The binder covered a surface of bacterial phosphopantetheine adenylyltransferase, an enzyme of coenzyme A biosynthesis, made up of a β-strand and the helices and loops around it. All structures and binding outcomes described here were predicted by computation, not measured.

Target sequence: MNVIYAGTFDPITNGHLDQIGRATKLFSHVIVAVAKNPSKTPLFTLEQRVDLVQKSTVHLENVSVIGFSGLLVNLAKEHQVTALIRGIRNSGDVDYEIQLAQLNEKLSPNLETIFLPPSAKWQYLSSTMVREIYYHNGDIQQFVPAAVNQAVQNLR

Starting binder, a 65-residue minibinder: MKIEVEIIILNGREKPIRDELLDELAERFAELFEDEDDDEAWLIVYRRQNGRPYLYLIRARKIKQ

Predicted starting complex, target first:
């Protein structure tokens, strides 16, 4: 079964990489879909985020990475995918993610959603937290793939 | 060490509607979890079966033999 794991990945974190790695062991192929931009002030452009995800997942054989805009259900139809993976970090996210899954299923009745929590060590971690540490001149090395750590050094 | 896996419906009292997809996912999840540090782990599956939406909890835990 092929699946889509969608997000903004601004930037991809070790929490995302952990979830993508778990997904590759559960499914035949994982399409990592990088959303164009929900944020007013992204740290990286769409093209940069796609590149960073690609570089961070080269060790995974059954991953492909694409940028996308518009409705995720349309992307799923385009790629003939019937399942989405959503990362969840805490119990508060579950109700919101269930509402999104219900909406997506209404728009595409065959579309299923799998909610995948991170490993306990990454439960606290988000791209927003990484950006906050970076903006306060903190060290993000332990929270992100090496490609991301190098990319932020090039911004300084 | 042995891994126990449960499949539970969260939004009802019915027994799970088992099929190859749900069983294969549970089996692969158990194999993945065997290498994890945690004593238990879970995932949730939202899917429609027989015209009704189901929330499945797939829960794995380690037990000693």
């Amino acid at each position: 079964m092929n699946v889509i794991y969608a997000g903004t990945f601004d930037p991809i974190t070790n929490g995302h990489l952990d979830q993508i790695g778990r997904a590759t062991k559960l499914f035949s192929h994982v399409i990592v879909a990088v959303a164009k931009n929900p944020s007013k002030t992204p740290l990286f452009t769409l093209e940069q985020r796609v590149d960073l995800v690609q570089k961070s997942t080269v060790h995974l054989e059954n991953v492909s990475v694409i940028g996308f805009s518009g409705l995720l259900v349309n992307l799923a139809k385009e790629h003939q995918v019937t399942a989405l993976i959503r990362g969840i970090r805490n119990s508060g996210d579950v109700d919101y993610e269930i509402q999104l899954a219900q909406l997506n299923e209404k728009l595409s009745p065959n579309l299923e959603t799998i909610f995948l929590p991170p490993s306990a060590k990454w439960q606290y971690l988000s791209s927003t937290m990484v950006r906050e540490i970076y903006y306060h001149n903190g060290d993000i090395q332990q929270f992100v793939p090496a490609a991301v750590n190098q990319a932020v050094q090039n911004l300084r | 060490m042995k891994i126990e896996v449960e499949i539970i419906i969260l939004n009802g009292r019915e027994k799970p509607i088992r099929d190859e997809l749900l069983d294969e996912l549970a089996e692969r999840f158990a194999e993945l979890f065997e290498d994890e540090d945690d004593d238990e782990a879970w995932l949730i599956v939202y899917r429609r079966q027989n015209g009704r939406p189901y929330l499945y909890l797939i829960r794995a835990r380690k037990i000693k033999q």

In the starting model, the binder's second strand paired with the target strand spanning E112 to F115, and its side chains reached the target helix bearing A101, Q102 and E105. The binder's first helix lay across target M1, R22, K25, L26 and F27. Each design was compared with the parent sequence, meaning the best sequence up to that point.

## Design 1: L25K and F29Q

Two helix residues were substituted: binder L25, which packed against target L26 and F27, and binder F29, which also touched target L26. Together, L25K and F29Q were expected to weaken binding greatly, and they were discarded. No reliable bound arrangement emerged. Polar side chains probably suited this hydrophobic patch poorly, although the effects of the two substitutions could not be separated.

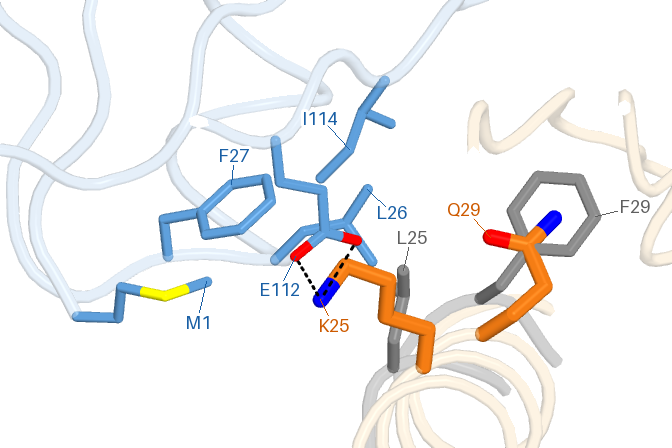
L25K and F29Q near target M1, L26, F27, E112 and I114, with old side chains in gray, new ones in orange and target residues in blue. Throughout, dashed lines are the polar contacts of just the one model drawn; some don't hold up in repeat predictions, and the text doesn't count them.

## Design 2: I44V

Binder I44, in the second strand, hydrogen-bonded backbone to backbone with target F115 and packed against it. The predicted affinity of the I44V variant came out behind that of the parent sequence, which was retained. The complex could not be modelled with confidence. Valine has the same backbone groups but one carbon fewer, so weaker side-chain packing was a plausible cause.

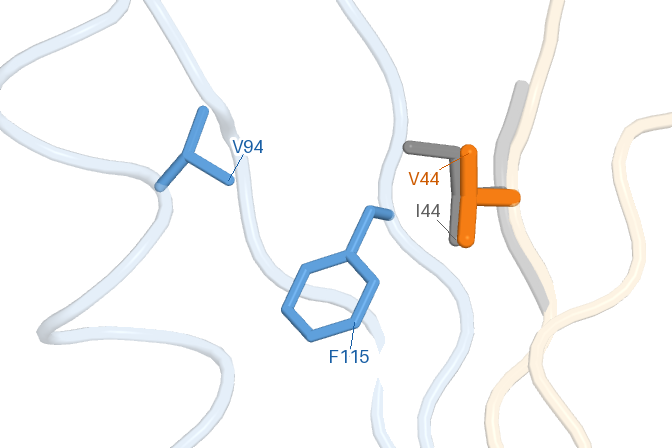
I44V beside target V94 and F115.

## Design 3: E36K

Binder E36, in the loop after the helix, formed a salt bridge with target R22. Carrying E36K, the binder was severely impaired in predicted binding, and the substitution was dropped. The model gave no dependable placement on the target. The charge reversal presumably replaced attraction to target R22 with repulsion, in a region that also held the positively charged target K25.

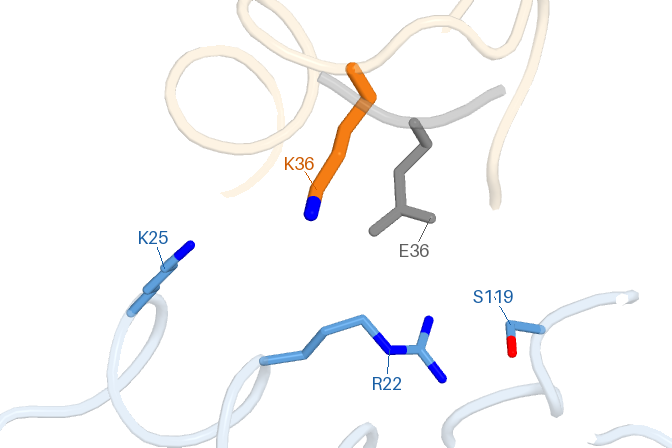
E36K with target R22, K25 and S119.

## Design 4: I44L

The isoleucine that paired with and packed against target F115 was replaced by its isomer, leucine. With I44L, computed affinity increased, and this variant became the parent sequence. Binder L44 kept the backbone hydrogen bond and the packing with target F115, while binder R48 ceased to pack against target E105. These contacts did not explain the gain. Leucine branches farther from the backbone than isoleucine and may have fitted the site more comfortably.

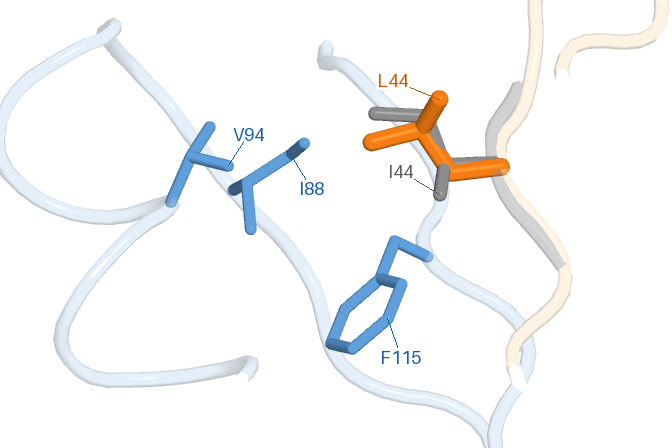
I44L among target I88, V94 and F115.

## Design 5: L25N

Binder L25, which rested on target L26 and F27, was changed to asparagine. The predicted effect of L25N on binding was strongly unfavorable, and leucine was kept. No convincing complex was obtained. Asparagine is close to leucine in shape, so the likely cost was that of placing a polar amide against nonpolar side chains. Unlike design 1, this showed that a substitution at binder position 25 alone could disrupt the modelled interface.

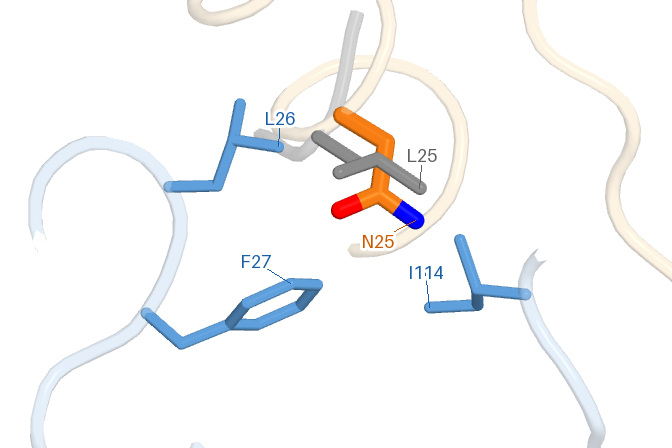
L25N facing target L26, F27 and I114.

## Design 6: W42V

Binder W42, in the second strand, lay against the target loop residues I88 and P117. W42V was expected to weaken binding and was not carried forward. The valine only grazed target P117 and no longer reached I88, although binder L43 gained a contact with target I114. A small side chain apparently could not span the surface covered by the broad indole ring.

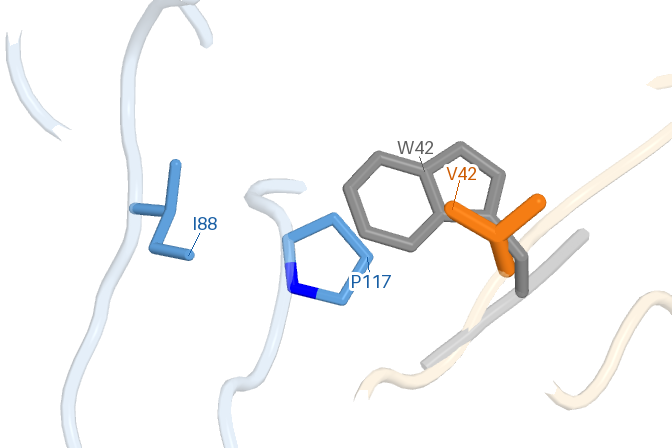
W42V next to target I88 and P117.

## Design 7: R28V

Binder R28, on the helix, packed against target L26. The modelled affinity of the R28V variant came out far behind that of the parent sequence, so arginine stayed. The binder had no well-defined position on the target. Valine lacks the reach and polar tip of arginine and is less favorable in a helix, and any of these differences could have contributed.

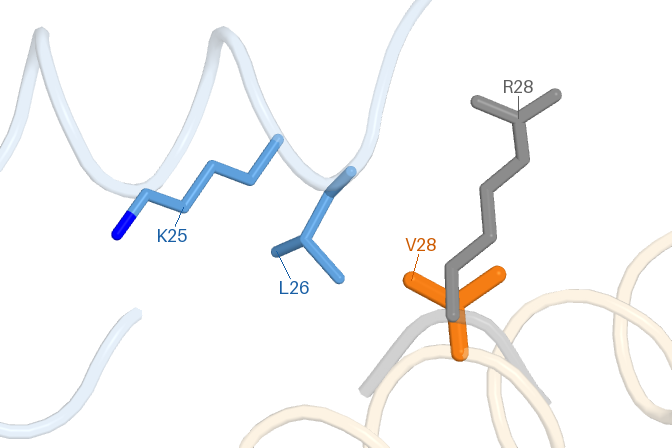
R28V near target K25 and L26.

## Design 8: L21F

Binder L21, also on the helix, touched target M1. Carrying L21F, the binder was improved in predicted binding, and the substitution joined I44L in the parent sequence. The phenylalanine packed against the same methionine, so no new partner accounted for the improvement. Aromatic rings often associate well with methionine, and the larger side chain may have covered it more fully.

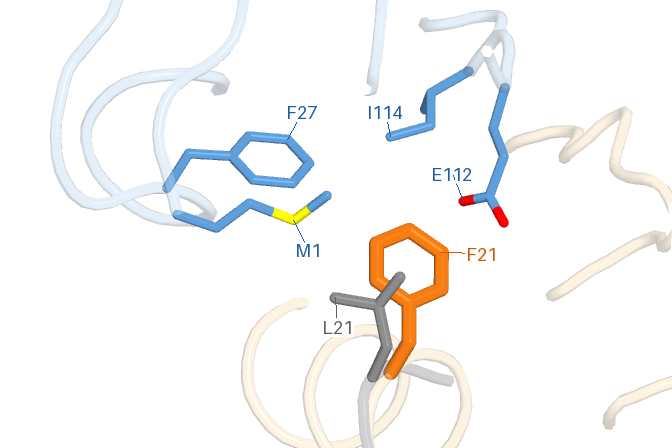
L21F with target M1, F27, E112 and I114.

## Design 9: R28G and F29K

In the new parent sequence, binder R28 both packed against target L26 and hydrogen-bonded to its backbone, while binder F29 touched the same leucine. With R28G and F29K, predicted affinity decreased sharply, and neither was adopted. No trustworthy binding mode was found. Glycine removed a side chain and probably loosened the helix, while lysine brought a charge to a nonpolar contact, but their individual contributions were unresolved.

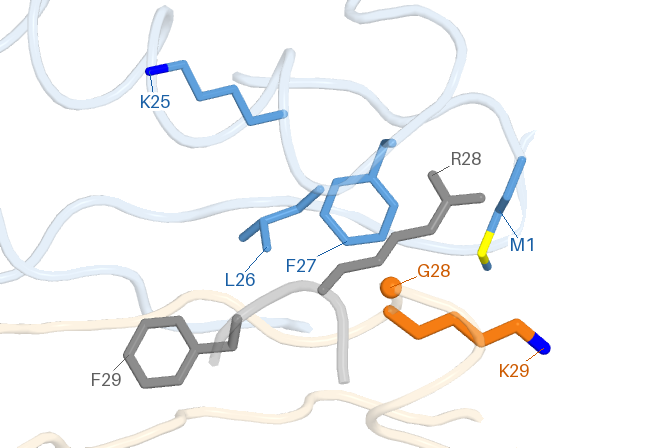
R28G and F29K, laid onto the pose of the parent sequence, near target M1, K25, L26 and F27.

## Design 10: L25Y

Binder L25, the partner of target L26 and F27, was replaced with tyrosine. The computed effect of L25Y on binding was highly unfavorable, and the parent sequence stood. The tyrosine packed against target M1, F27 and I114 and hydrogen-bonded to target E112, but it left target L26. Binder F21 also lost target M1, and binder F29 lost target L26. The bulky ring appeared to win its contacts at the expense of its neighbors. With the polar variants, this suggested that the position needed both nonpolar character and moderate size.

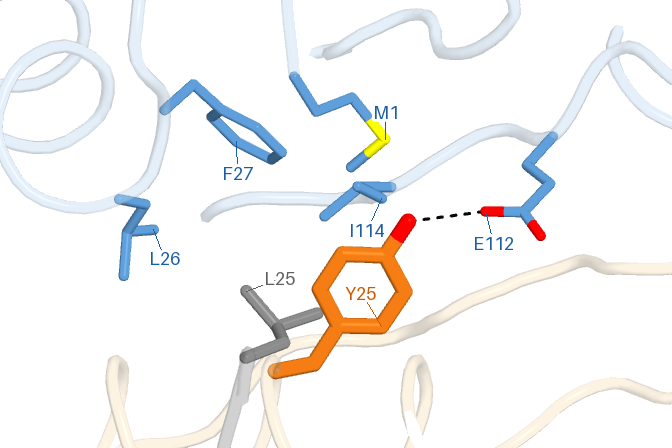
L25Y among target M1, L26, F27, E112 and I114.

## Design 11: R28M

Methionine replaced binder R28, which packed against target L26 and hydrogen-bonded to its backbone. R28M was expected to weaken binding substantially and was set aside. The methionine still touched target L26 but made no hydrogen bond, and binder L25 lost its contact with that leucine. Since methionine is long and suits helices, shortness or helix strain could not explain every loss at this position. The guanidinium group, missing from the valine, glycine and methionine variants alike, seemed to matter.

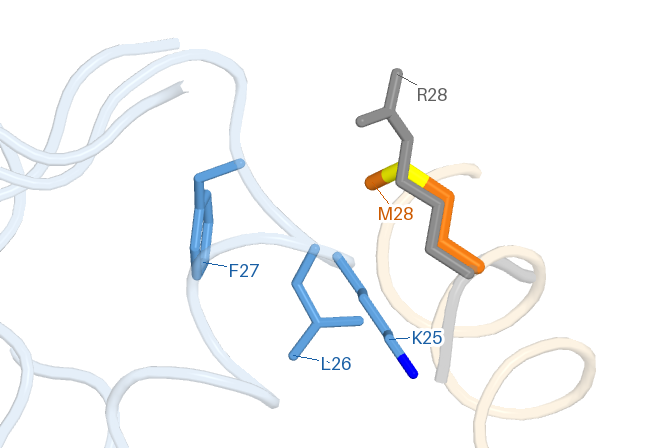
R28M beside target K25, L26 and F27.

## Design 12: F21M and W42F

Binder F21 packed against target M1, and binder W42 against target I88 and P117. The predicted affinity of the variant with F21M and W42F came out behind, leaving the parent sequence unchanged. Binder M21 touched target M1 and I114, whereas binder F42 kept target P117 but lost I88. The hydrogen bond from binder R28 to target L26 also disappeared. The loss of target I88 echoed W42V, but neither substitution could be singled out as the cause.

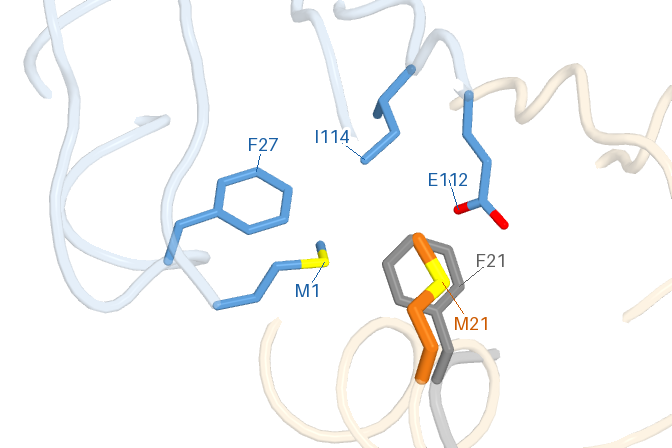
F21M with target M1, F27, E112 and I114.

## Design 13: L44K and R48Y

In this parent sequence, binder L44 packed against target V94 and F115 and paired with the F115 backbone, while binder R48 packed against and formed a salt bridge with target E105. Carrying L44K and R48Y, the binder was impaired in modelled binding, and both were rejected. The lysine kept the interactions with target F115 but lost V94, and the tyrosine touched target E105 without a salt bridge. Binder F21 gained target E112 and I114, binder L25 gained target I114, and binder R28 lost its hydrogen bond. A charge in nonpolar surroundings, the missing ion pair, or both may have outweighed the added packing.

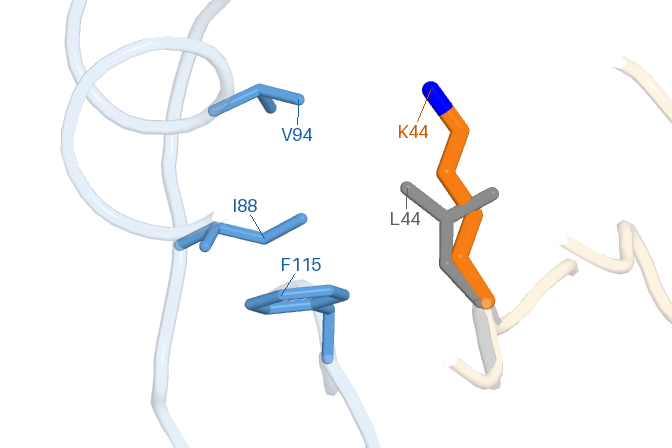
L44K near target I88, V94 and F115.

## Design 14: A41T and L44M

Binder A41 had no consistent contact with the target, while binder L44 touched target V94 and F115 and hydrogen-bonded to the F115 backbone. With A41T and L44M, predicted affinity increased, and both entered the parent sequence. The threonine lightly brushed target P117. The methionine kept the interactions with target F115 but not V94, and binder L25 lost target L26. The contacts therefore offered little explanation. Threonine may have favored the strand conformation, or flexible methionine may have adapted better to target F115, but neither was tested alone.

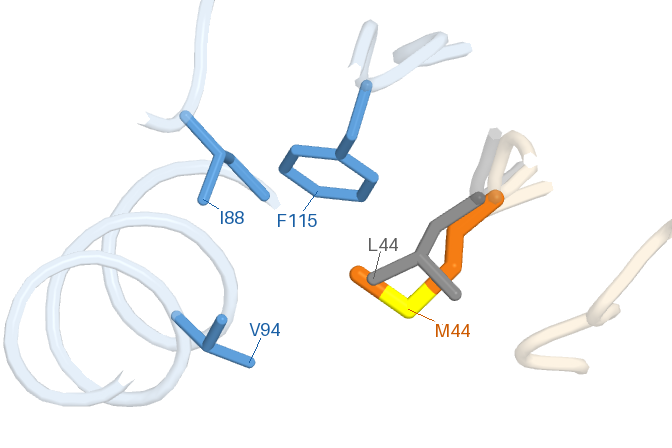
L44M among target I88, V94 and F115.

## Design 15: P53S

Binder P53, in the third strand, made only marginal contact with target E105. The predicted effect of P53S on binding was essentially null, and proline was retained. The serine hydrogen-bonded to target E105, as did binder Y46. Such bonds may have brought little net benefit because they replaced similar bonds to water.

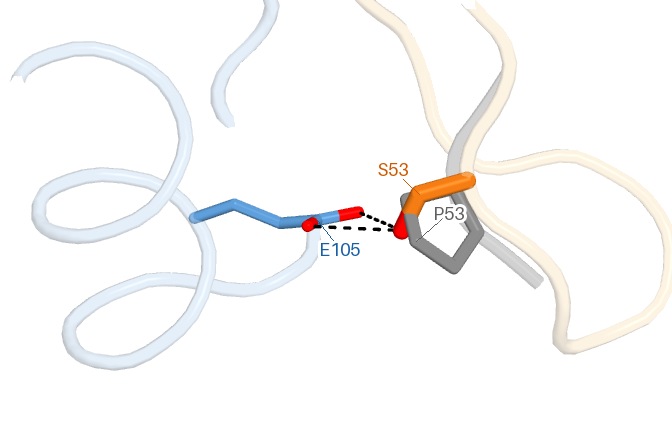
P53S beside target E105.

## Design 16: M44F

Binder M44, which packed against target F115 and paired with its backbone, was changed to phenylalanine. M44F was expected to weaken binding greatly, so methionine remained. The ring kept the interactions with target F115 and also reached target I88, so lost contacts did not account for the result. A large, rigid side chain may have crowded a site that better accommodated leucine or methionine.

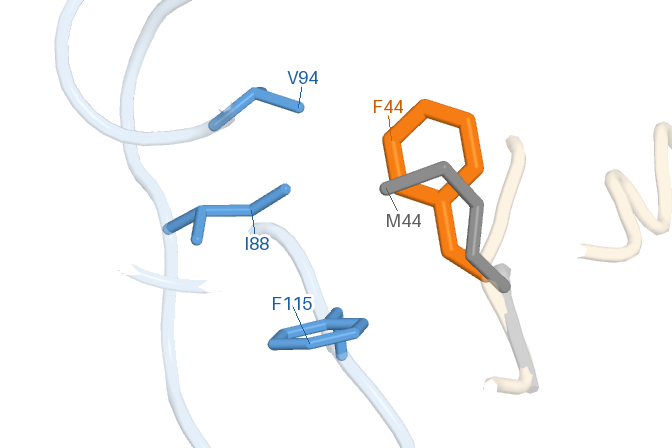
M44F with target I88, V94 and F115.

## Final design and preferences of the target

The best sequence was that of design 14, which differed from the start by L21F, A41T and I44M, the last reached by way of leucine. Its predicted binding was far better than that of the starting binder, and its interface was modelled with confidence.

Final binder: MKIEVEIIILNGREKPIRDEFLDELAERFAELFEDEDDDETWLMVYRRQNGRPYLYLIRARKIKQ

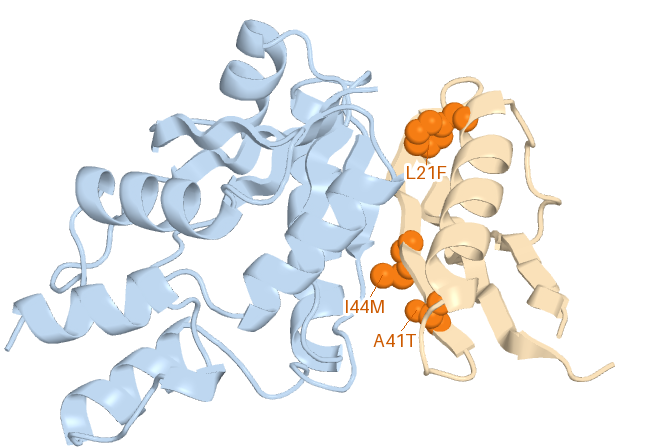
The final complex, with the target in pale blue, the binder in pale orange and the side chains that differ from the start as orange spheres.

Along the paired strands, the predictions favored backbone hydrogen bonds from binder positions 44 and 46 to target F115 and T113. Position 44 did best with a medium-sized nonpolar side chain unbranched at the β-carbon, either leucine or, alongside binder T41, methionine. Tryptophan was preferred at binder position 42, where it spanned target I88 and P117. Binder V45, Y46 and L55 packed against target I114, the A101 to E105 stretch and I98, respectively, but were never varied.

On the binder helix, the predictions favored phenylalanine at position 21 against target M1, leucine at 25 against target F27, and arginine at 28 against target L26, with the untested binder L32 covering target R22, K25 and L26. Binder F29 was changed only in combination, so its own role remained uncertain. Complementary charges completed the interface: binder E36 paired with target R22, and binder R47 and R48 with target E112 and E105, although only the E36 pairing was probed alone.

The predictions disfavored polar or bulky residues at binder position 25, loss of arginine at 28, a positive charge at 36, a small side chain at 42, and valine or phenylalanine at 44. Additional contacts alone were a poor guide, since L25Y, P53S and M44F each made new ones without improving predicted binding.